Side-chain substitutions in a minibinder for a bacterial reductase-activating protein

The binder covers a surface of strands, loops and parts of helices on the bacterial anaerobic ribonucleoside-triphosphate reductase-activating protein. Much of this site lies near the target's C-terminus, where an exposed strand edge pairs with a binder strand and neighboring hydrophobic side chains meet the binder's sheet.

Target sequence: MGLNLILTMIKFNVASINRCTETEGPHKRLCIWFQGCDIHCNECCNPDYQPFIARHIMSIDDIISVIKKSIDEFGIEGVTYSGGEPTCQQNLPSLTDEIKKLGLGIISFTGRKYEEVSDLLAGIDLVLDGAYVLEEKETKRRLLGSVNQRILCLTDRYKNDVSWFDTDKNGKSVEVNLSGKIVFNGDKI

Starting binder, 64 residues: QSENDPGIKLLAREPDRVVYESAGRIVTLRILSPTVVRATRGDEVVEQPLEDRDGDPTVIVQLN

The two are predicted to dock like this:
């Protein structure tokens, strides 16, 4: 019943996965957008991900299988948690543990302050935290919407990648997927 | 999505053209070929590769 049960019984509500993106953090990354957000920030960049409705219900084993394929096919360096609010997924640390076993780095967004959710973000290498504040628009850092938001290196893994977020050095970019439904990622503001 | 969404608002979609609004500014993507997209915003014009990413035609738009 041990590890195999954890891998198959713990479930996540996944809105979307991009298996290889360069616009959701440094390096090639797999990005997971989780479904559900209770922060209710004004003018949210991802309003479709706010409702707590079932989208793709995936076990840890399901998610790891997708990640392994992305390693093999694209050579991803890490995973980014985004979406609605990743810390609404109460079992996030169990997923993080399994991803780390693959040797990948992990970046997470959260609309909360890191200090409020540090237990749920255990094992994360870099966090982008803080609520979006419309009146305090960010102009100097990638992927952040307002100046109150922080980039926190929790481990040494990304300490030399912080300049990737400097818009003066790297500019802003938006990934646009032109398949059936048009999808936008990256620097949306 | 709300018309007042601060993110990106899709305005038009044609086989060779996508128009969206980002941060109050209009961006037009014109698909010039299977491998090239032209992005315009006001006087800014860039051409970017159109790549197949996991079965999805994908462009990374870099306008500052």
């Amino acid at each position: 019943m041990g590890l195999n049960l954890i891998l198959t019984m713990i479930k996540f509500n996944v809105a979307s996965i991009n298996r290889c993106t360069e616009t959701e953090g440094p390096h090639k990354r797999l990005c997971i957008w989780f479904q559900g957000c209770d922060i209710h920030c004004n003018e949210c960049c991802n309003p479709d991900y706010q409702p707590f409705i079932a989208r793709h219900i995936m076990s840890i084993d399901d998610i790891i299988s997708v990640i392994k394929k992305s390693i093999d096919e694209f050579g991803i360096e890490g995973v980014t948690y985004s979406g609605g609010e990743p810390t609404c997924q109460q079992n996030l640390p169990s997923l993080t543990d399994e991803i780390k076993k693959l040797g990948l780095g992990i970046i997470s967004f959260t609309g909360r302050k890191y200090e409020e959710v540090s237990d749920l973000l255990a094992g994360i290498d870099l966090v982008l935290d803080g609520a979006y504040v419309l009146e305090e628009k960010e102009t100097k850092r990638r992927l952040l919407g307002s100046v109150n938001q922080r980039i926190l290196c929790l481990t040494d893994r990304y300490k030399n990648d912080v300049s990737w977020f400097d818009t003066d050095k790297n500019g802003k970019s938006v990934e646009v997927n032109l398949s059936g439904k048009i999808v936008f990622n990256g620097d949306k503001i | 999505q709300s018309e007042n969404d601060p993110g990106i608002k899709l305005l038009a979609r044609e086989p060779d053209r996508v128009v969206y609004e980002s941060a109050g500014r209009i961006v037009t993507l014109r698909i010039l070929s299977p491998t090239v997209v032209r992005a315009t915003r006001g006087d800014e014009v860039v051409e970017q590769p159109l790549e197949d990413r996991d079965g999805d035609p994908t462009v990374i738009v870099q306008l500052n």

All structures and effects described here are computed, and none has been confirmed by experiment. Each trial makes a substitution in the binder and compares the result with the reference, the best design up to that point.

Trial 1. L63F, in the binder's C-terminal loop, raises predicted affinity sharply and enters the reference. Leucine only grazes target K172, and phenylalanine makes similarly light contact with target K172 and I189. Elsewhere, binder Y20 gains packing against target I189 and a hydrogen bond to its backbone, while binder N4 bonds to target D48. The larger ring may help settle the target's tail, but its own contacts do not explain so large an effect.

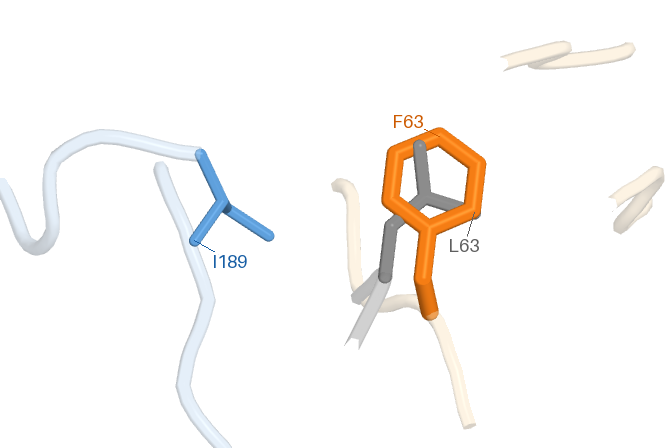
L63F beside target I189, with the old side chain in gray, the new one in orange and the target in blue. The close-ups each come from a single predicted structure, whose polar contacts are dashed; the text follows the consensus of the predictions, so the two can differ.

Trial 2. D5N, in the N-terminal loop, scores below the reference and is dropped. Aspartate rests against target C45 and forms a salt bridge with target K188. The neutral amide instead hydrogen-bonds to the target backbone at F184 and D187, and binder P6 and Y20 lose their contacts with target C44 and I189, respectively. The charge probably holds this loop in a better arrangement than the new bonds can.

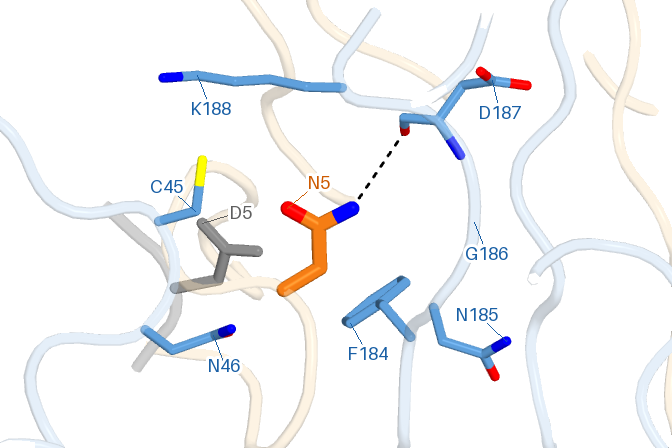
D5N near target C45, F184, D187 and K188, with the old binder laid onto the new pose.

Trial 3. The calculation favors D54G, a loop substitution that is carried forward. Aspartate makes a salt bridge with target R19 but also lies near the negative charge of target E73. Glycine only brushes target E73 and F74, and binder I60 gains contact with target E22. Relief of repulsion, or the backbone freedom of glycine, may outweigh the lost ion pair.

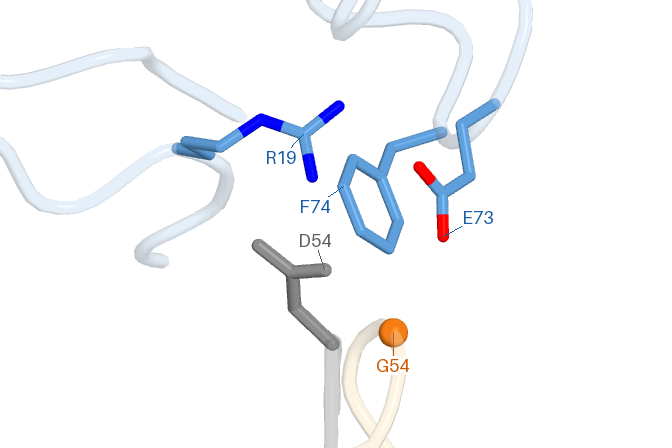
D54G with target R19, E73 and F74.

Trial 4. With V61E, in the binder's pairing strand, predicted affinity falls steeply, so valine stays. The main-chain hydrogen bond to target V174 survives, and glutamate adds packing against that residue, but binder Q62 loses its hold on target G171. The likely costs are a charge placed beside a hydrophobic side chain and the loss of valine's strong preference for strands.

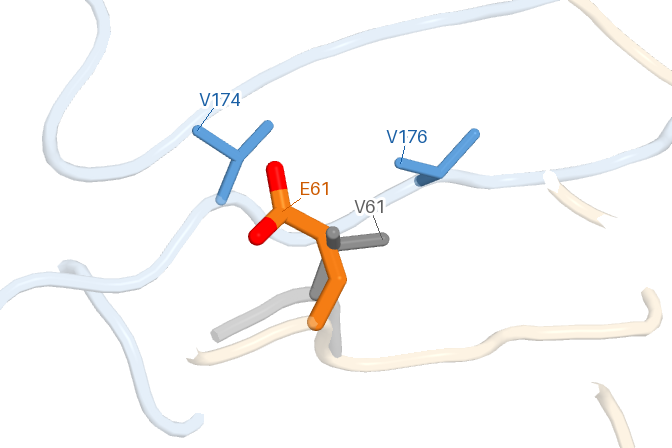
V61E with target V174 and V176.

Trial 5. R13Q, in the binder's first strand, is predicted to be harmless but no improvement, and the reference stands. Arginine hydrogen-bonds to the target backbone at S179 and G180. Glutamine keeps the G180 bond and the packing against target I182, which binder V18 also reaches as the pose shifts. The bond to S179 appears dispensable.

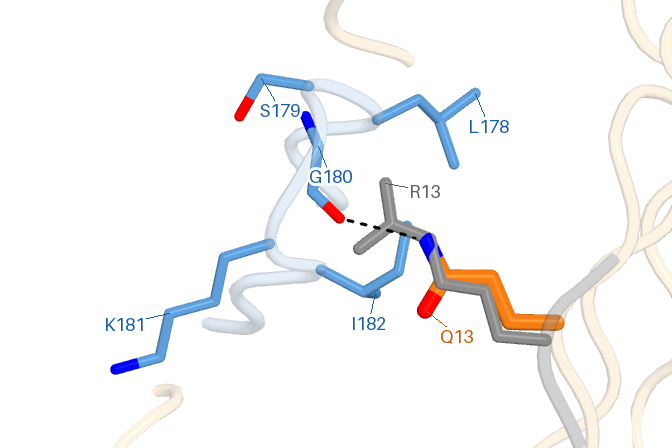
R13Q with target L178 through I182.

Trial 6. R53Y, in the binder's sixth strand, is strongly disfavored by the calculation and is rejected. Arginine forms salt bridges with target E22 and E175 and a hydrogen bond to the backbone of target C20. The tyrosine variant cannot be placed reliably, so its contacts are unknown. A neutral ring presumably cannot replace a positive charge between these carboxylates.

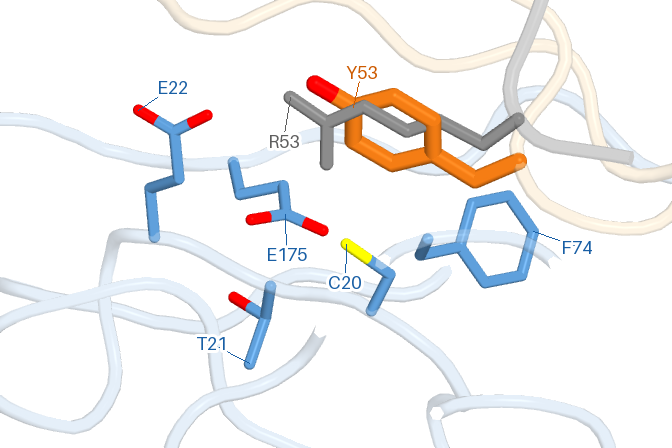
R53Y with target C20, E22, F74 and E175.

Trial 7. R13K scores level with the reference, which keeps arginine. Like glutamine, lysine preserves the bond to target G180 and the contact with target I182 while giving up the bond to S179. A flexible side chain ending in a hydrogen-bond donor seems sufficient here.

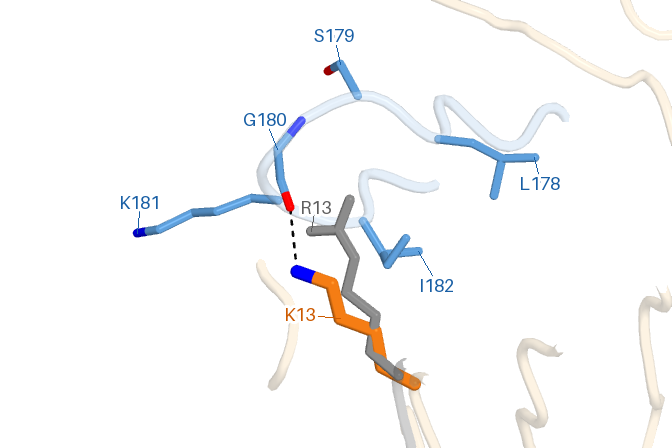
R13K with target L178 through I182.

Trial 8. The predicted effect of I60L, in the pairing strand, is negative, and isoleucine remains. It lies against target E22, T23 and E175, whereas leucine misses T23. Nearby, target N177 gains a hydrogen bond with binder T58 and loses contact with binder D56. Because isoleucine and leucine are isomers, shape is the likely cause: branching close to the backbone may suit both this patch and the strand.

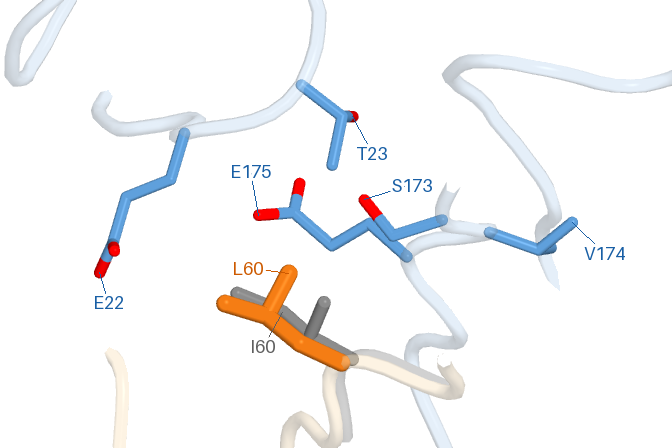
I60L with target E22, T23 and E175.

Trial 9. G54I scores far below the reference and is discarded. Glycine sits lightly beside target E73 and F74, while the isoleucine variant yields no trustworthy binding geometry to inspect. Since glycine also outscores aspartate, this loop may have little room, or may need a backbone conformation that a branched residue resists.

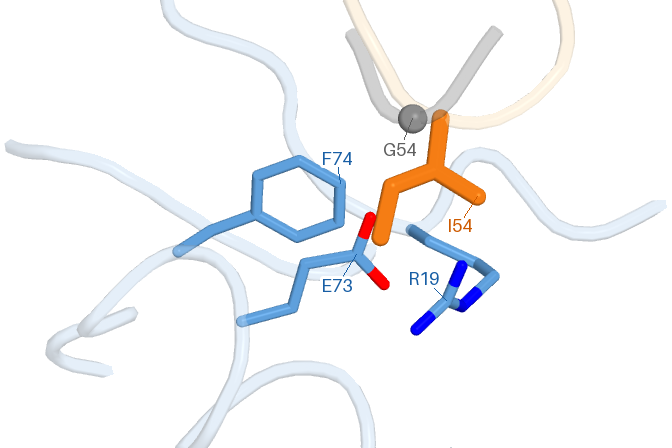
G54I near target R19, E73 and F74, with the variant laid onto the earlier design's pose.

Trial 10. T58V, in the pairing strand, is predicted to be helpful and joins the reference. Threonine contacts target E175, and valine, with a methyl in place of the hydroxyl, spans target E175 and N177. Binder D56 gains a hydrogen bond to N177, and binder R53 now meets target F74. Polar side chains also offer surface for packing, and valine seems to use it better.

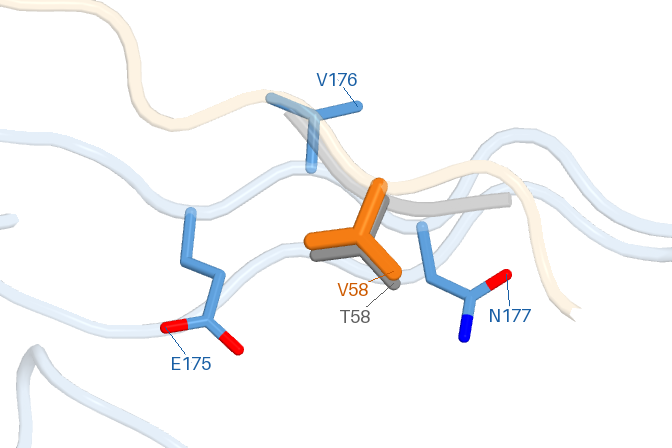
T58V with target E175, V176 and N177.

Trial 11. Q62W, in the C-terminal loop, leaves predicted affinity about the same and is not adopted. Glutamine touches target G171 and S173 and bonds to the G171 backbone; tryptophan retains only the S173 contact. Binder Y20 and S22 gain bonds to the backbone of target I189, perhaps offsetting losses that include the salt bridge from binder D5 to target K188.

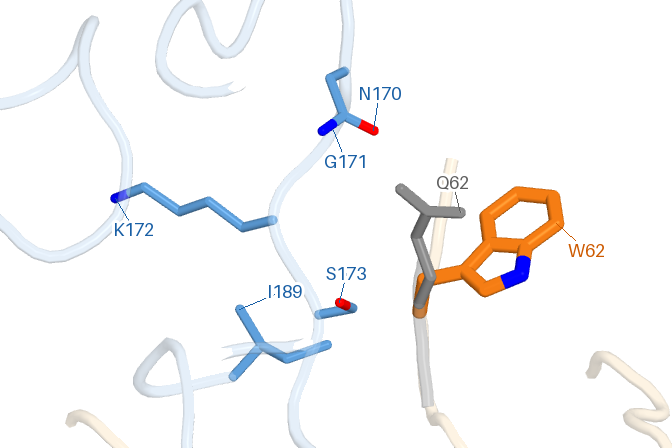
Q62W with target G171, S173 and I189.

Trial 12. The calculation is indifferent to Q62E, so glutamine stays. Glutamate still lies against target G171 but loses the hydrogen bond there and the contact with target S173, while binder A23 reaches target I189. Negative charge is tolerated in this loop, unlike at the adjacent strand position 61.

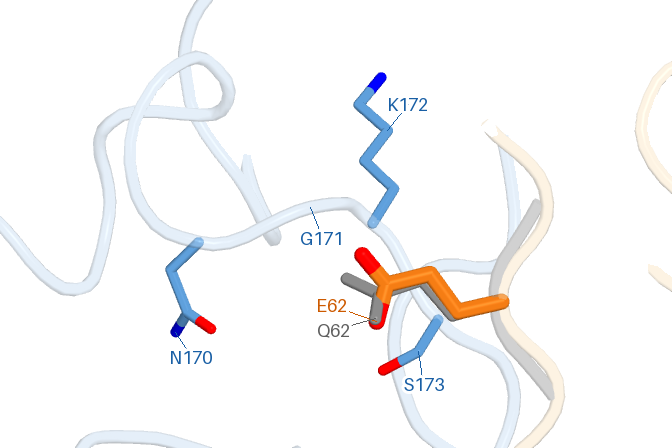
Q62E with target N170 through S173.

Trial 13. R53S is predicted to be very harmful, and arginine is retained. Serine scarcely reaches target C20, forfeiting the hydrogen bond there, the packing against target F74 and the salt bridges to target E22 and E175. With both a small polar residue and a large aromatic one scoring poorly, the position appears to need arginine's combination of reach and charge.

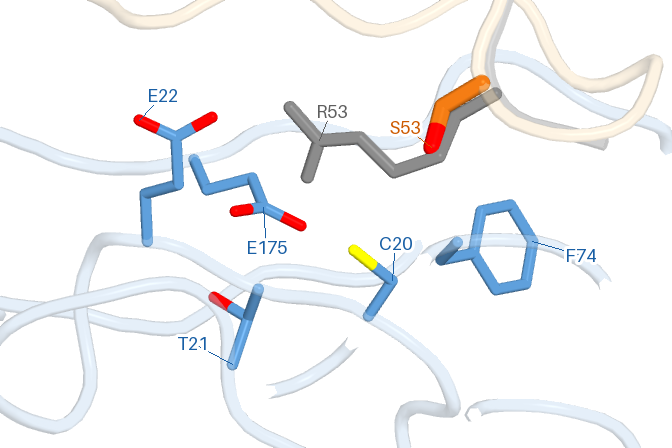
R53S with target C20, E22, F74 and E175.

Trial 14. R13Q, now in a reference containing V58, again has a neutral predicted effect and is not kept. Here arginine bonds to the target backbone at L178, S179 and G180. Glutamine holds only the G180 bond, along with the packing against target I182. These contacts, common to every residue tried at this position, seem to be enough.

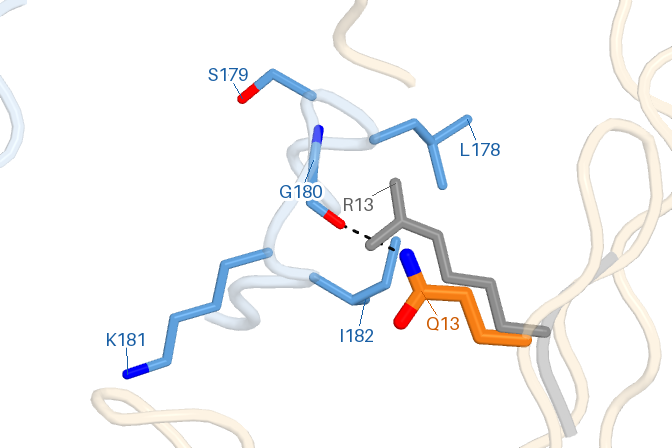
R13Q with target L178, S179, G180 and I182.

Trial 15. Q62H scores on a par with the reference, which is unchanged. Histidine stays against target G171, leaves target S173 and moves the hydrogen bond to the backbone of target K172. The similar results for such different side chains suggest that no particular contact at position 62 matters much.

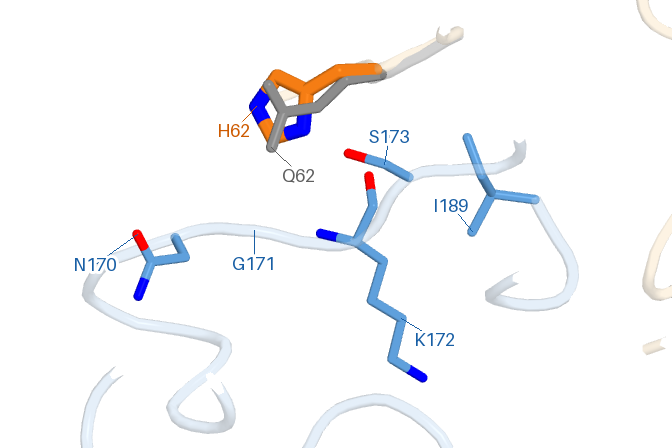
Q62H with target G171, K172, S173 and I189.

The best design overall carries L63F, D54G and T58V. It scores far above the start, and its interface is predicted with confidence.

Final binder: QSENDPGIKLLAREPDRVVYESAGRIVTLRILSPTVVRATRGDEVVEQPLEDRGGDPVVIVQFN

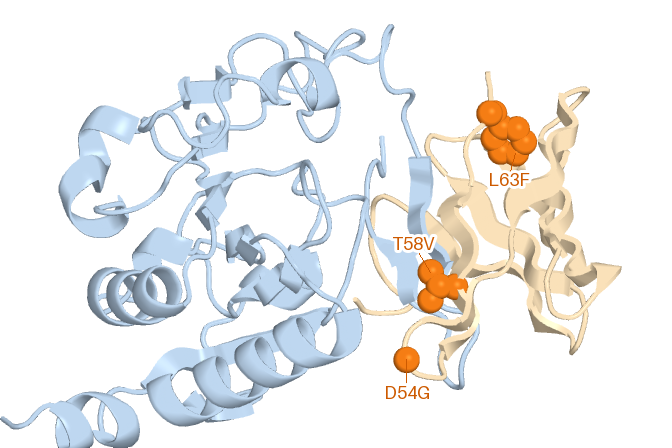
The final complex, with the target in pale blue, the binder in pale orange and side chains that differ from the start as orange spheres.

Against this target, the predictions favor a binder strand whose P57, V59 and V61 pair through the backbone with target L178, V176 and V174. Nonpolar, beta-branched residues do best among those tried: valine at 58 and 61, and isoleucine at 60. Binder I8, L10, Y20, L29 and I31 cover the adjoining hydrophobic surface, although no trial varies them.

The predictions also favor arginine at binder position 53, facing target E22 and E175, followed by glycine at 54, with aspartate at 5 near target K188 and phenylalanine at 63. Position 13 accepts several long hydrogen-bond donors, and 62 tolerates varied chemistry. The computed liabilities to avoid are a neutral residue at 53, bulk at 54 and negative charge at 61, and, less severely, leucine at 60 and loss of the charge at 5.